Biochemist: The target is a cyclic nucleotide-binding domain-containing protein.

Target sequence: MDLSELVEAIDTLNAPDAFKCGFTLLQWQTIENYLIPFEMKAGEVLIEQGETDRVCYFLGRGSLQVYVTGGPPGASRIAIVRAGAIVGEPSLFGDQPRMASVSTLTPCTLWALSGQRFEQMAQRVPALALDFLRAAGNVMAIRMRATLVRQTPFT

Starting minibinder: LFKGMSKENLEDYIDYLIEGEREELEKMSAEEQLEIIFNAVKFVFSQYGADIEANREEYLKIIASRLRKHGFKV

Predicted structure:
Amino acid sequence: MDLSELVEAIDTLNAPDAFKCGFTLLQWQTIENYLIPFEMKAGEVLIEQGETDRVCYFLGRGSLQVYVTGGPPGASRIAIVRAGAIVGEPSLFGDQPRMASVSTLTPCTLWALSGQRFEQMAQRVPALALDFLRAAGNVMAIRMRATLVRQTPFT
Amino acid sequence: LFKGMSKENLEDYIDYLIEGEREELEKMSAEEQLEIIFNAVKFVFSQYGADIEANREEYLKIIASRLRKHGFKV
């Protein structure tokens, strides 16, 4: 899988919660050292609500759905996530249980950043890790605001 | 069949998914379209007590009906 596909998806995603970072290619190549690429088929679970694992993901290709269990059925609690988006970003900020489930709607290419790998990045390249964390925090803040207005689930 | 959910809730979800994924769905065969939507329904709606997989054919009929209403040939 090619990092350039991910970077293009991130740079071209036109969504309020896009991961807006302004990173150079050299900065992305540095970040790539901490990412693990993988693929998923359609209809597979990426994040399960209630789990305490600490991994965030970038979606390089395909689509995801975000949904919350334990409430009444309703389309307003479901979000579709497009290529270029980050999911699971709250895991960068703590170890609280997952607030929503995420599954694949199509075949997907994904890039994982574990909490452990992020901590390594923060120790080795702290200025870049800070900028990364600010971009992830912006996504989380936008999604939190959207949840208060339109009940879009957190990931 | 529906247990703790309504047919309207299920249909609303299916419609939302079809419109959100129209471009990708148009690239797929009818069989792929049905399977992807079925798996998405299974992940969201199994929590309400219905055995979605055991009732696969009934759910596929509903999904096919919604796809046809959105212009797909299934």

Structural biologist: All structures and outcomes here are predicted, not measured.

Biochemist: What does L17R do in the binder's first helix?

Structural biologist: The modelled interface deteriorates sharply. L17 rests against target L105, whereas the arginine variant has no reliable pose. A long, charged side chain probably suits that hydrophobic contact poorly. The starting design remains the template, the best so far and the basis for the next trial.

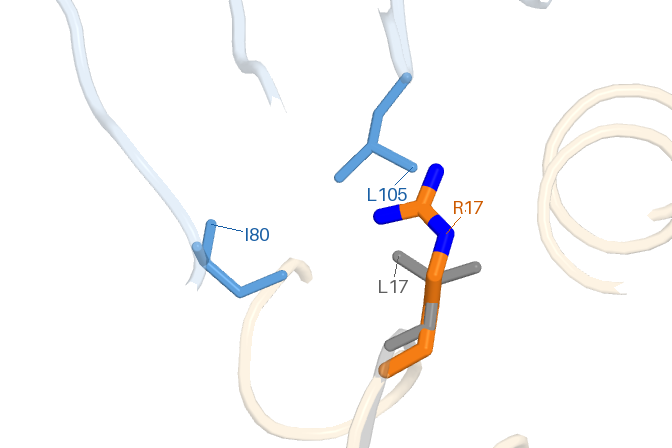
L17R near target I80 and L105, with the old side chain gray, the new one orange and target residues blue. These views use one predicted model apiece and draw its polar contacts as dashes; a bond that most other predictions lack is treated as absent in the text.

Biochemist: How about D12P+I36V+A40L?

Structural biologist: Again the modelled interface deteriorates badly, with no dependable placement. In the binder's helix 2, I36 touches target A42 and L105, and A40 grazes target Q65 and L105; binder D12 has no stable partner. Proline could disrupt helix 1, valine shorten a contact, or leucine crowd the surface, but their effects cannot be separated.

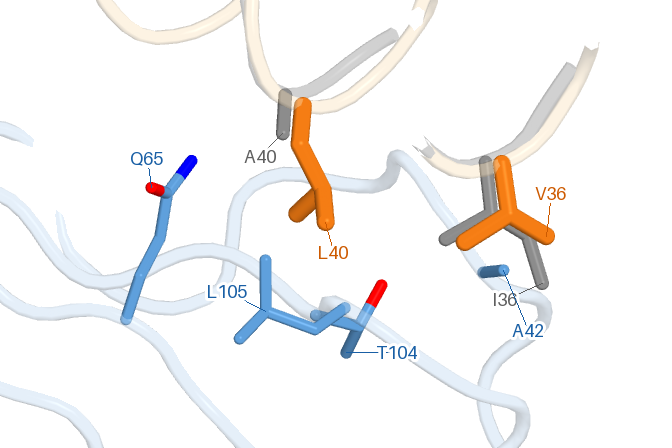
I36V and A40L laid onto the earlier pose, with target A42, Q65, T104 and L105.

Biochemist: And F43N, in helix 2?

Structural biologist: The modelled interface improves, making this the template. Phenylalanine lies across target G43, E44, V45, Y67 and S103. Asparagine still touches target Y67 and hydrogen bonds to target Q65 and S103. This fairly polar patch seems to prefer a smaller, polar side chain.

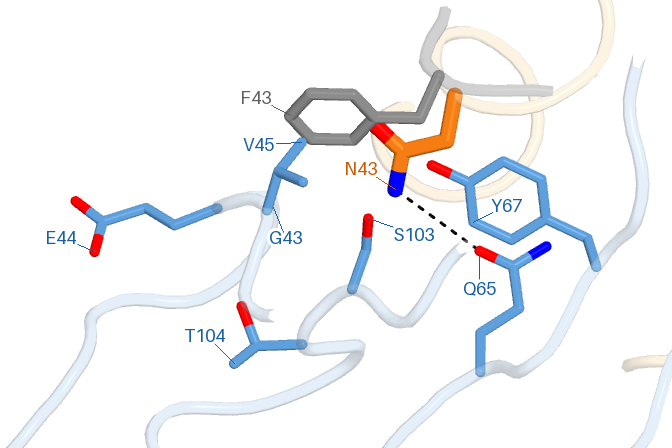
F43N among target V45, Q65, Y67 and S103.

Biochemist: What happens with A40M?

Structural biologist: There is a large deterioration in the modelled interface. Alanine just reaches target Q65 and L105, and with methionine the binder cannot be placed confidently. I suspect there is room here only for something small.

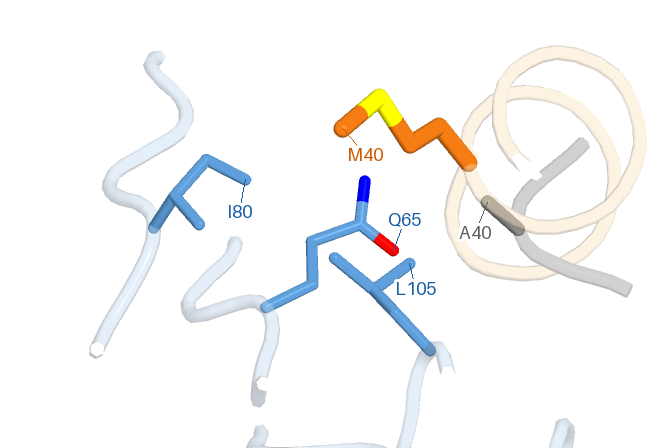
A40M beside target Q65, I80 and L105.

Biochemist: Back in helix 1, what about Y13N?

Structural biologist: The modelled interface deteriorates. Tyrosine hydrogen bonds to target Q65 and leans on target I78; asparagine instead bonds to the backbone of target P73. Binder Y16 also loses its bond to the target I78 backbone, and binder L17 trades target L105 for I78. The aromatic ring's reach may help seat the helix.

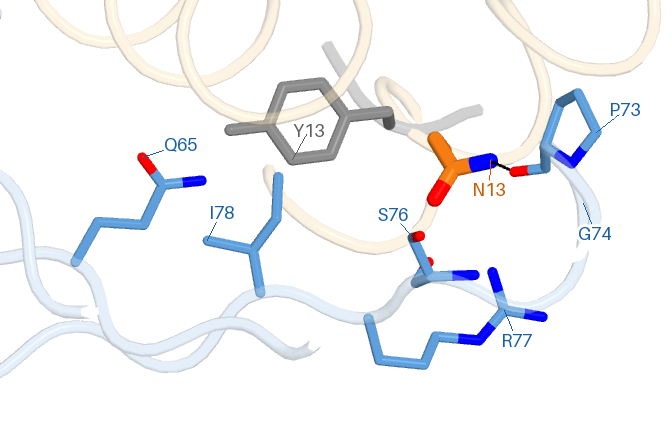
Y13N with target Q65, P73 and I78.

Biochemist: Does Q47S, in helix 2, change anything?

Structural biologist: The modelled interface holds about level. Serine keeps glutamine's contact with target T69 but lacks its hydrogen bond to the target G70 backbone, and binder Y48 loses touch with target P72. Those interactions appear dispensable. The template keeps Q47.

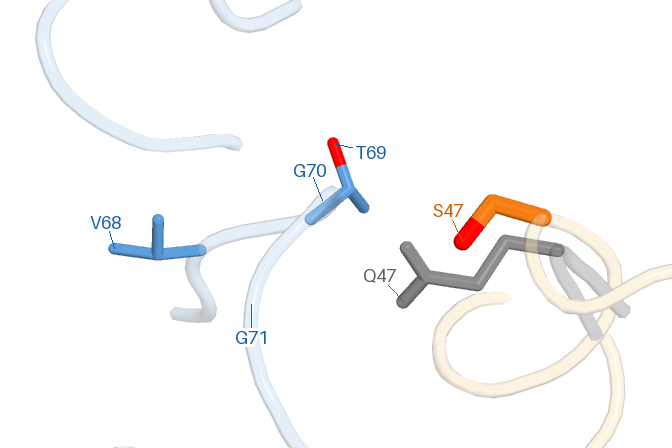
Q47S alongside target V68, T69, G70 and G71.

Biochemist: What comes of E21D+E24D+N43M?

Structural biologist: This trial makes the modelled interface deteriorate, leaving no trustworthy pose. On the template's helix 1, E21 bonds to target S63 and touches target I80, while E24 has no steady contact. Aspartate shortens both, and methionine removes the polar group at binder position 43. No one mutation can be blamed.

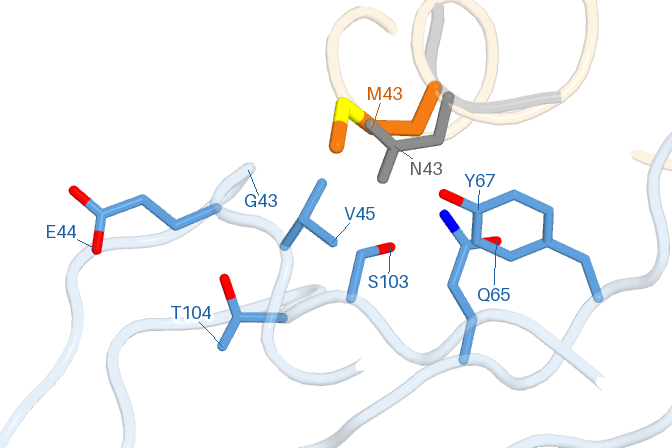
N43M with target V45, Q65, Y67 and S103.

Biochemist: And N43S alone?

Structural biologist: The modelled interface is essentially unchanged, so N43 stays. Serine still meets target Y67 but gives up the hydrogen bonds to target Q65 and S103. Being small and polar may therefore matter more than making those particular bonds.

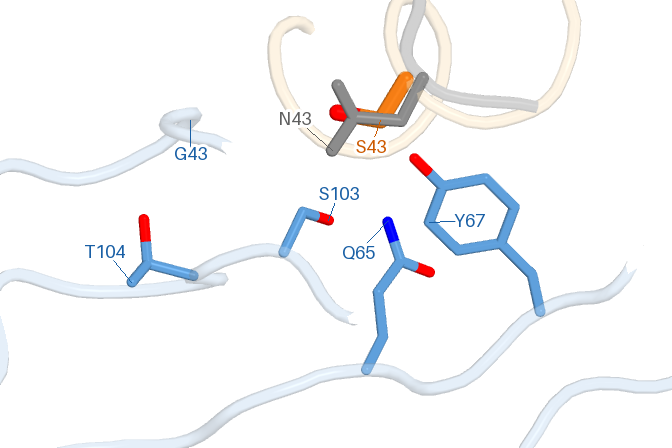
N43S near target Q65, Y67 and S103.

Biochemist: How does G20E fare in helix 1?

Structural biologist: The modelled interface deteriorates. Glycine's backbone hydrogen bonds to target R82, while glutamate finds no lasting contact, despite carrying the opposite charge to arginine. Having no side chain may let the backbone approach closely.

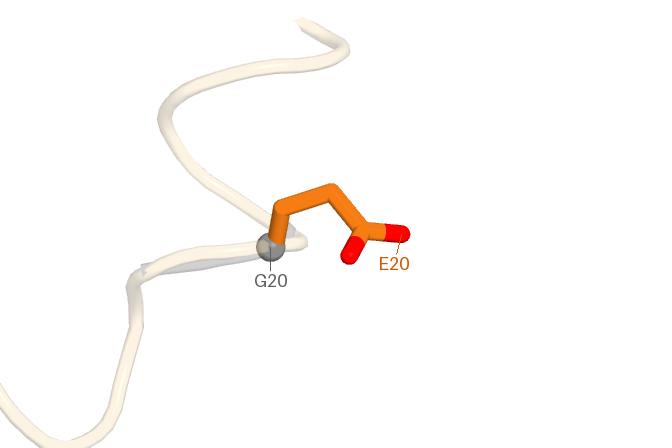
G20E with the old binder laid onto the new pose, and no target residue near enough to draw.

Biochemist: What about N43K?

Structural biologist: With lysine, the modelled interface deteriorates severely. Asparagine's contacts with target Q65, Y67 and S103 give way to an uncertain pose. Lysine is polar too, so its length or charge is the likely difficulty.

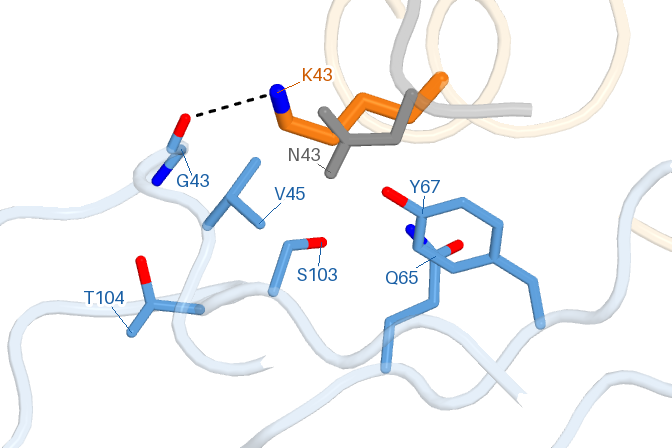
N43K beside target V45, Q65, Y67 and S103.

Biochemist: How does M5V+G20D+Y48M turn out?

Structural biologist: The modelled interface deteriorates greatly, and no convincing pose emerges. In the template, loop residue M5 touches target P73, while Y48 in helix 2 lies against target P72 and P73 and bonds to the target G71 backbone. Valine is shorter than methionine, and methionine lacks tyrosine's ring and hydroxyl. The glycine facing target R82 is also replaced, so any of the three could contribute.

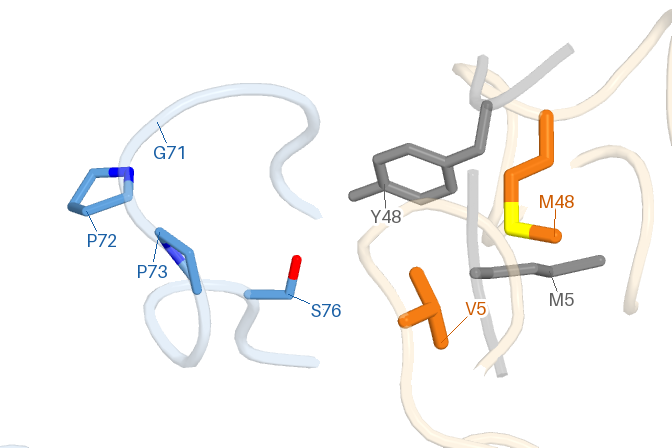
Y48M and M5V around target G71, P72, P73 and S76.

Biochemist: And G4L, in the binder's opening loop?

Structural biologist: Here the modelled interface deteriorates. Glycine only brushes target P73, and leucine has no consistent partner. The pose shifts, separating binder N9 from target P73 and binder L17 from target L105. Perhaps glycine allows a loop shape that leucine cannot easily adopt.

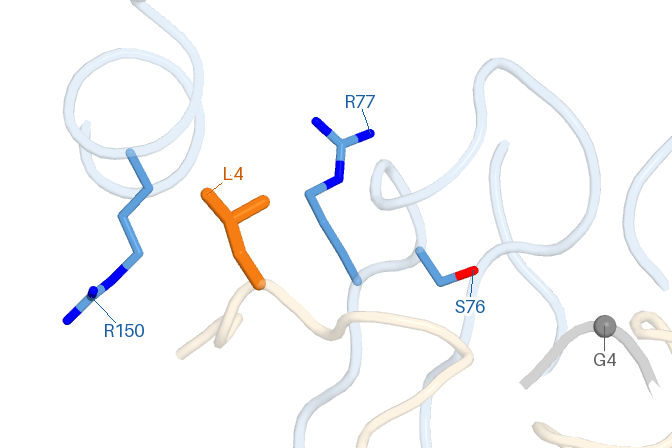
G4L with the old binder laid onto the new pose, showing target S76, R77 and R150.

Biochemist: What does Q47D do?

Structural biologist: It causes the modelled interface to deteriorate. In place of glutamine's contacts with target T69 and G70, aspartate merely skims G70. Binder M5 and N9 both leave target P73, and binder Y48 loses its bond to target G71. Since the shorter serine is tolerated, negative charge near this loop's backbone carbonyls is a likelier cause than lost length.

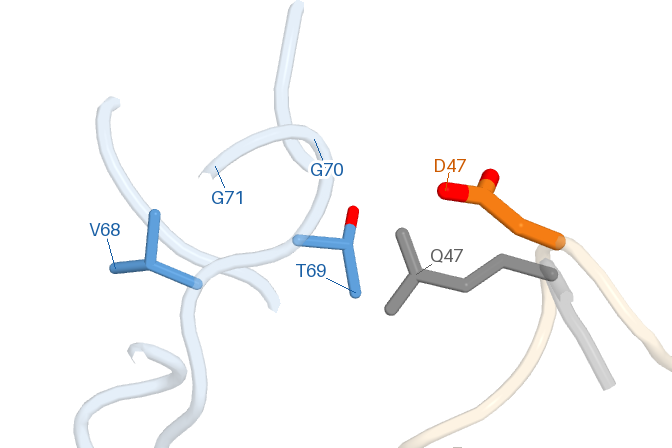
Q47D next to target V68, T69, G70 and G71.

Biochemist: What about N9E, in helix 1?

Structural biologist: The modelled interface deteriorates here too. Asparagine sits against target P73, which glutamate hardly reaches. A carboxylate may prefer water to a proline ring, though this small contact change is only a partial explanation.

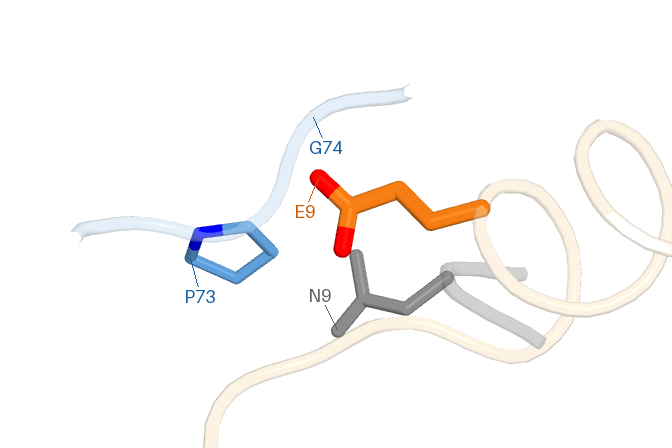
N9E beside target P73 and G74.

Biochemist: How does V44M compare, in helix 2?

Structural biologist: It leaves the modelled interface much as it is. Both side chains touch target Y67, and methionine also reaches target S76. There seems to be room for a longer hydrophobic group, but no clear benefit, so the template retains valine.

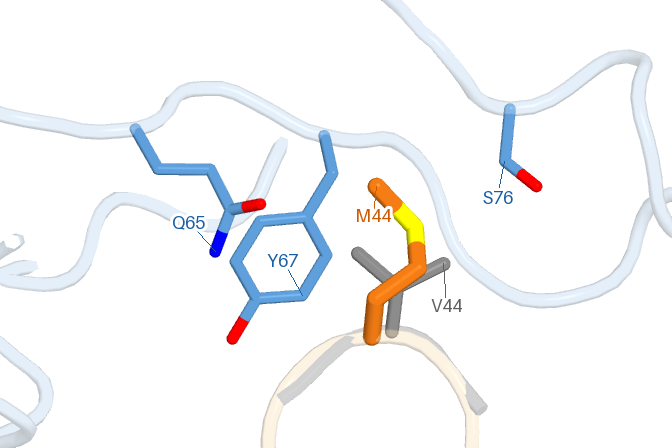
V44M with target Q65, Y67 and S76.

Biochemist: And E21I?

Structural biologist: The modelled interface improves greatly, and this becomes the template, with N43 carried along. Glutamate bonds to target S63 and rests on target I80; isoleucine makes only light contact with target S63, I80 and L105. Meanwhile, binder E24 gains hydrogen bonds to target S63 and T106. The benefit may come from removing a charge beside hydrophobic residues while a neighbour takes over the polar role.

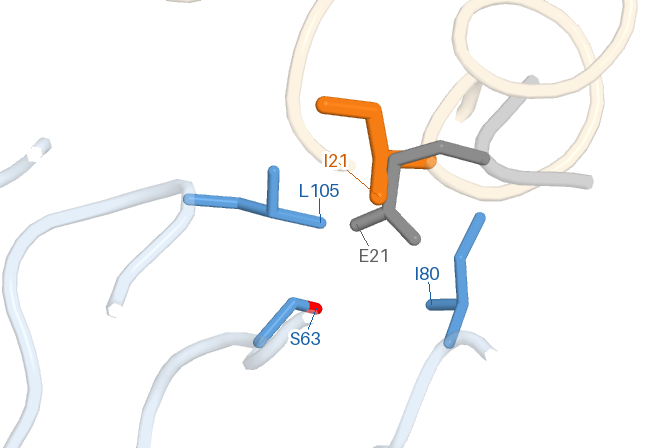
E21I facing target S63, I80 and L105.

Biochemist: What happens with M5F+E23D+I52F?

Structural biologist: The modelled interface improves, and all three mutations enter the template. Binder F5 touches target P73 as methionine does, and aromatic rings often sit well against proline. In helix 1, D23 forms a salt bridge with target R82, where E23 has no regular partner. Position 52, in helix 3, has no persistent target contact either way. Binder D12, Y13 and Y16 now engage target R77, while the two tyrosines leave target I78. The credit belongs to the combination.

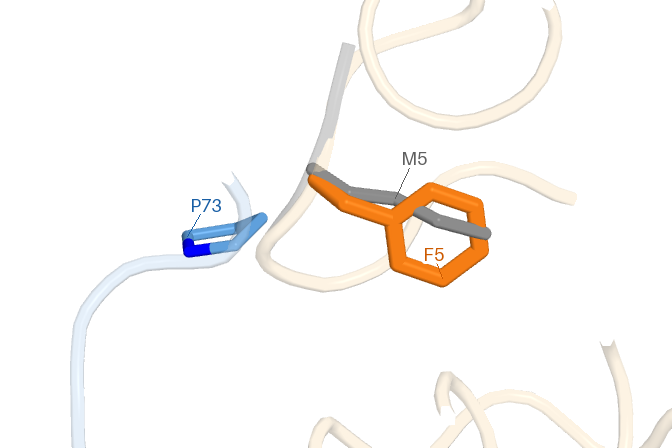
M5F against target P73.

Biochemist: What about I21L?

Structural biologist: The modelled interface stays about the same. In this template isoleucine contacts target L105, and so does leucine. Binder D23 loses its salt bridge to target R82, and binder E24 its contacts with target T106, suggesting that these are not essential. Either branched hydrophobic residue seems acceptable; I21 stays.

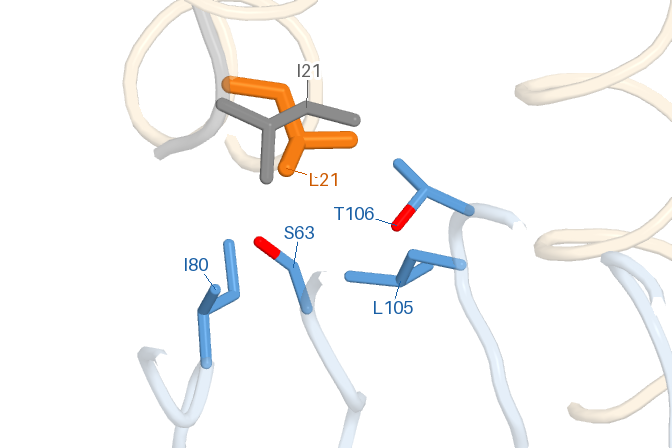
I21L among target S63, I80, L105 and T106.

Biochemist: And N9Y+G20Q+V44L?

Structural biologist: With these, the modelled interface deteriorates. Binder position 9 moves from target P73 to G74 and F154. Glutamine at 20 touches target I80 but lacks glycine's backbone bond to target R82, and leucine at 44 keeps target Y67 while adding I78. Binder D12, Y13 and Y16 all let go of target R77; the first two meet target F154, and Y13 returns to target I78. The new contacts apparently fail to repay those lost, but no single mutation is isolated.

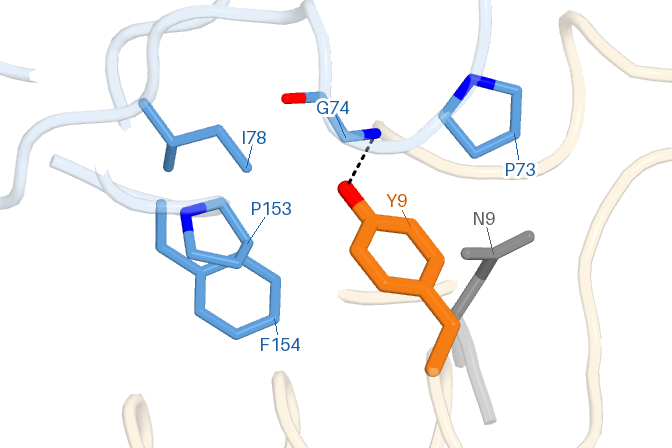
N9Y with target P73, G74, I78, P153 and F154.

Biochemist: Which design is best overall?

Structural biologist: The one carrying M5F+E21I+E23D+F43N+I52F. Its modelled interface is confidently predicted and greatly improved over the start.

Final minibinder: LFKGFSKENLEDYIDYLIEGIRDELEKMSAEEQLEIIFNAVKNVFSQYGADFEANREEYLKIIASRLRKHGFKV

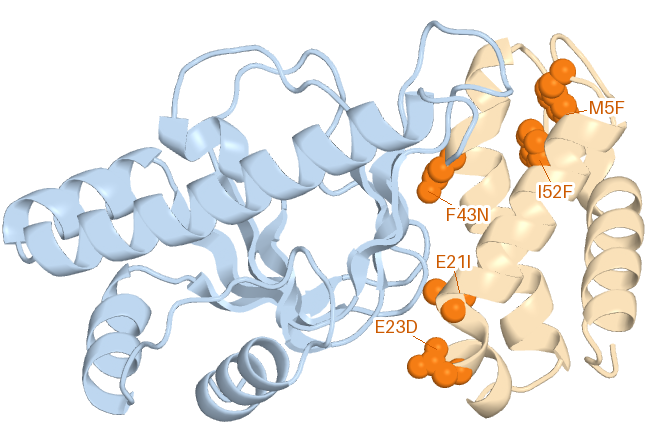
The final complex, with the target pale blue, the binder pale orange and side chains that differ from the start as orange spheres.

Biochemist: So what does this target want from a binder?

Structural biologist: The predictions favor two helices lying across the target's strands and neighbouring loops. Target L105 takes hydrophobic partners: binder L17, I36, and isoleucine or leucine at 21. Binder Y13 reaches target Q65 and, with Y16, lies against target R77. Glycine at binder position 20 offers its backbone to target R82, which also pairs with binder D23 and E24, although the D23 bridge appears optional.

On helix 2, the predictions favor a small residue at 40, a small polar one such as asparagine or serine at 43, and valine or methionine at 44 against target Y67. The target loop from T69 to P73 is met by uncharged binder residues: F5, N9, Y48, and glutamine or serine at 47.

They disfavor arginine at binder position 17, acidic residues at 9, 21 and 47, long or bulky side chains at 40 and 43, shortening Y13, and replacing the glycines at 4 and 20 with larger residues.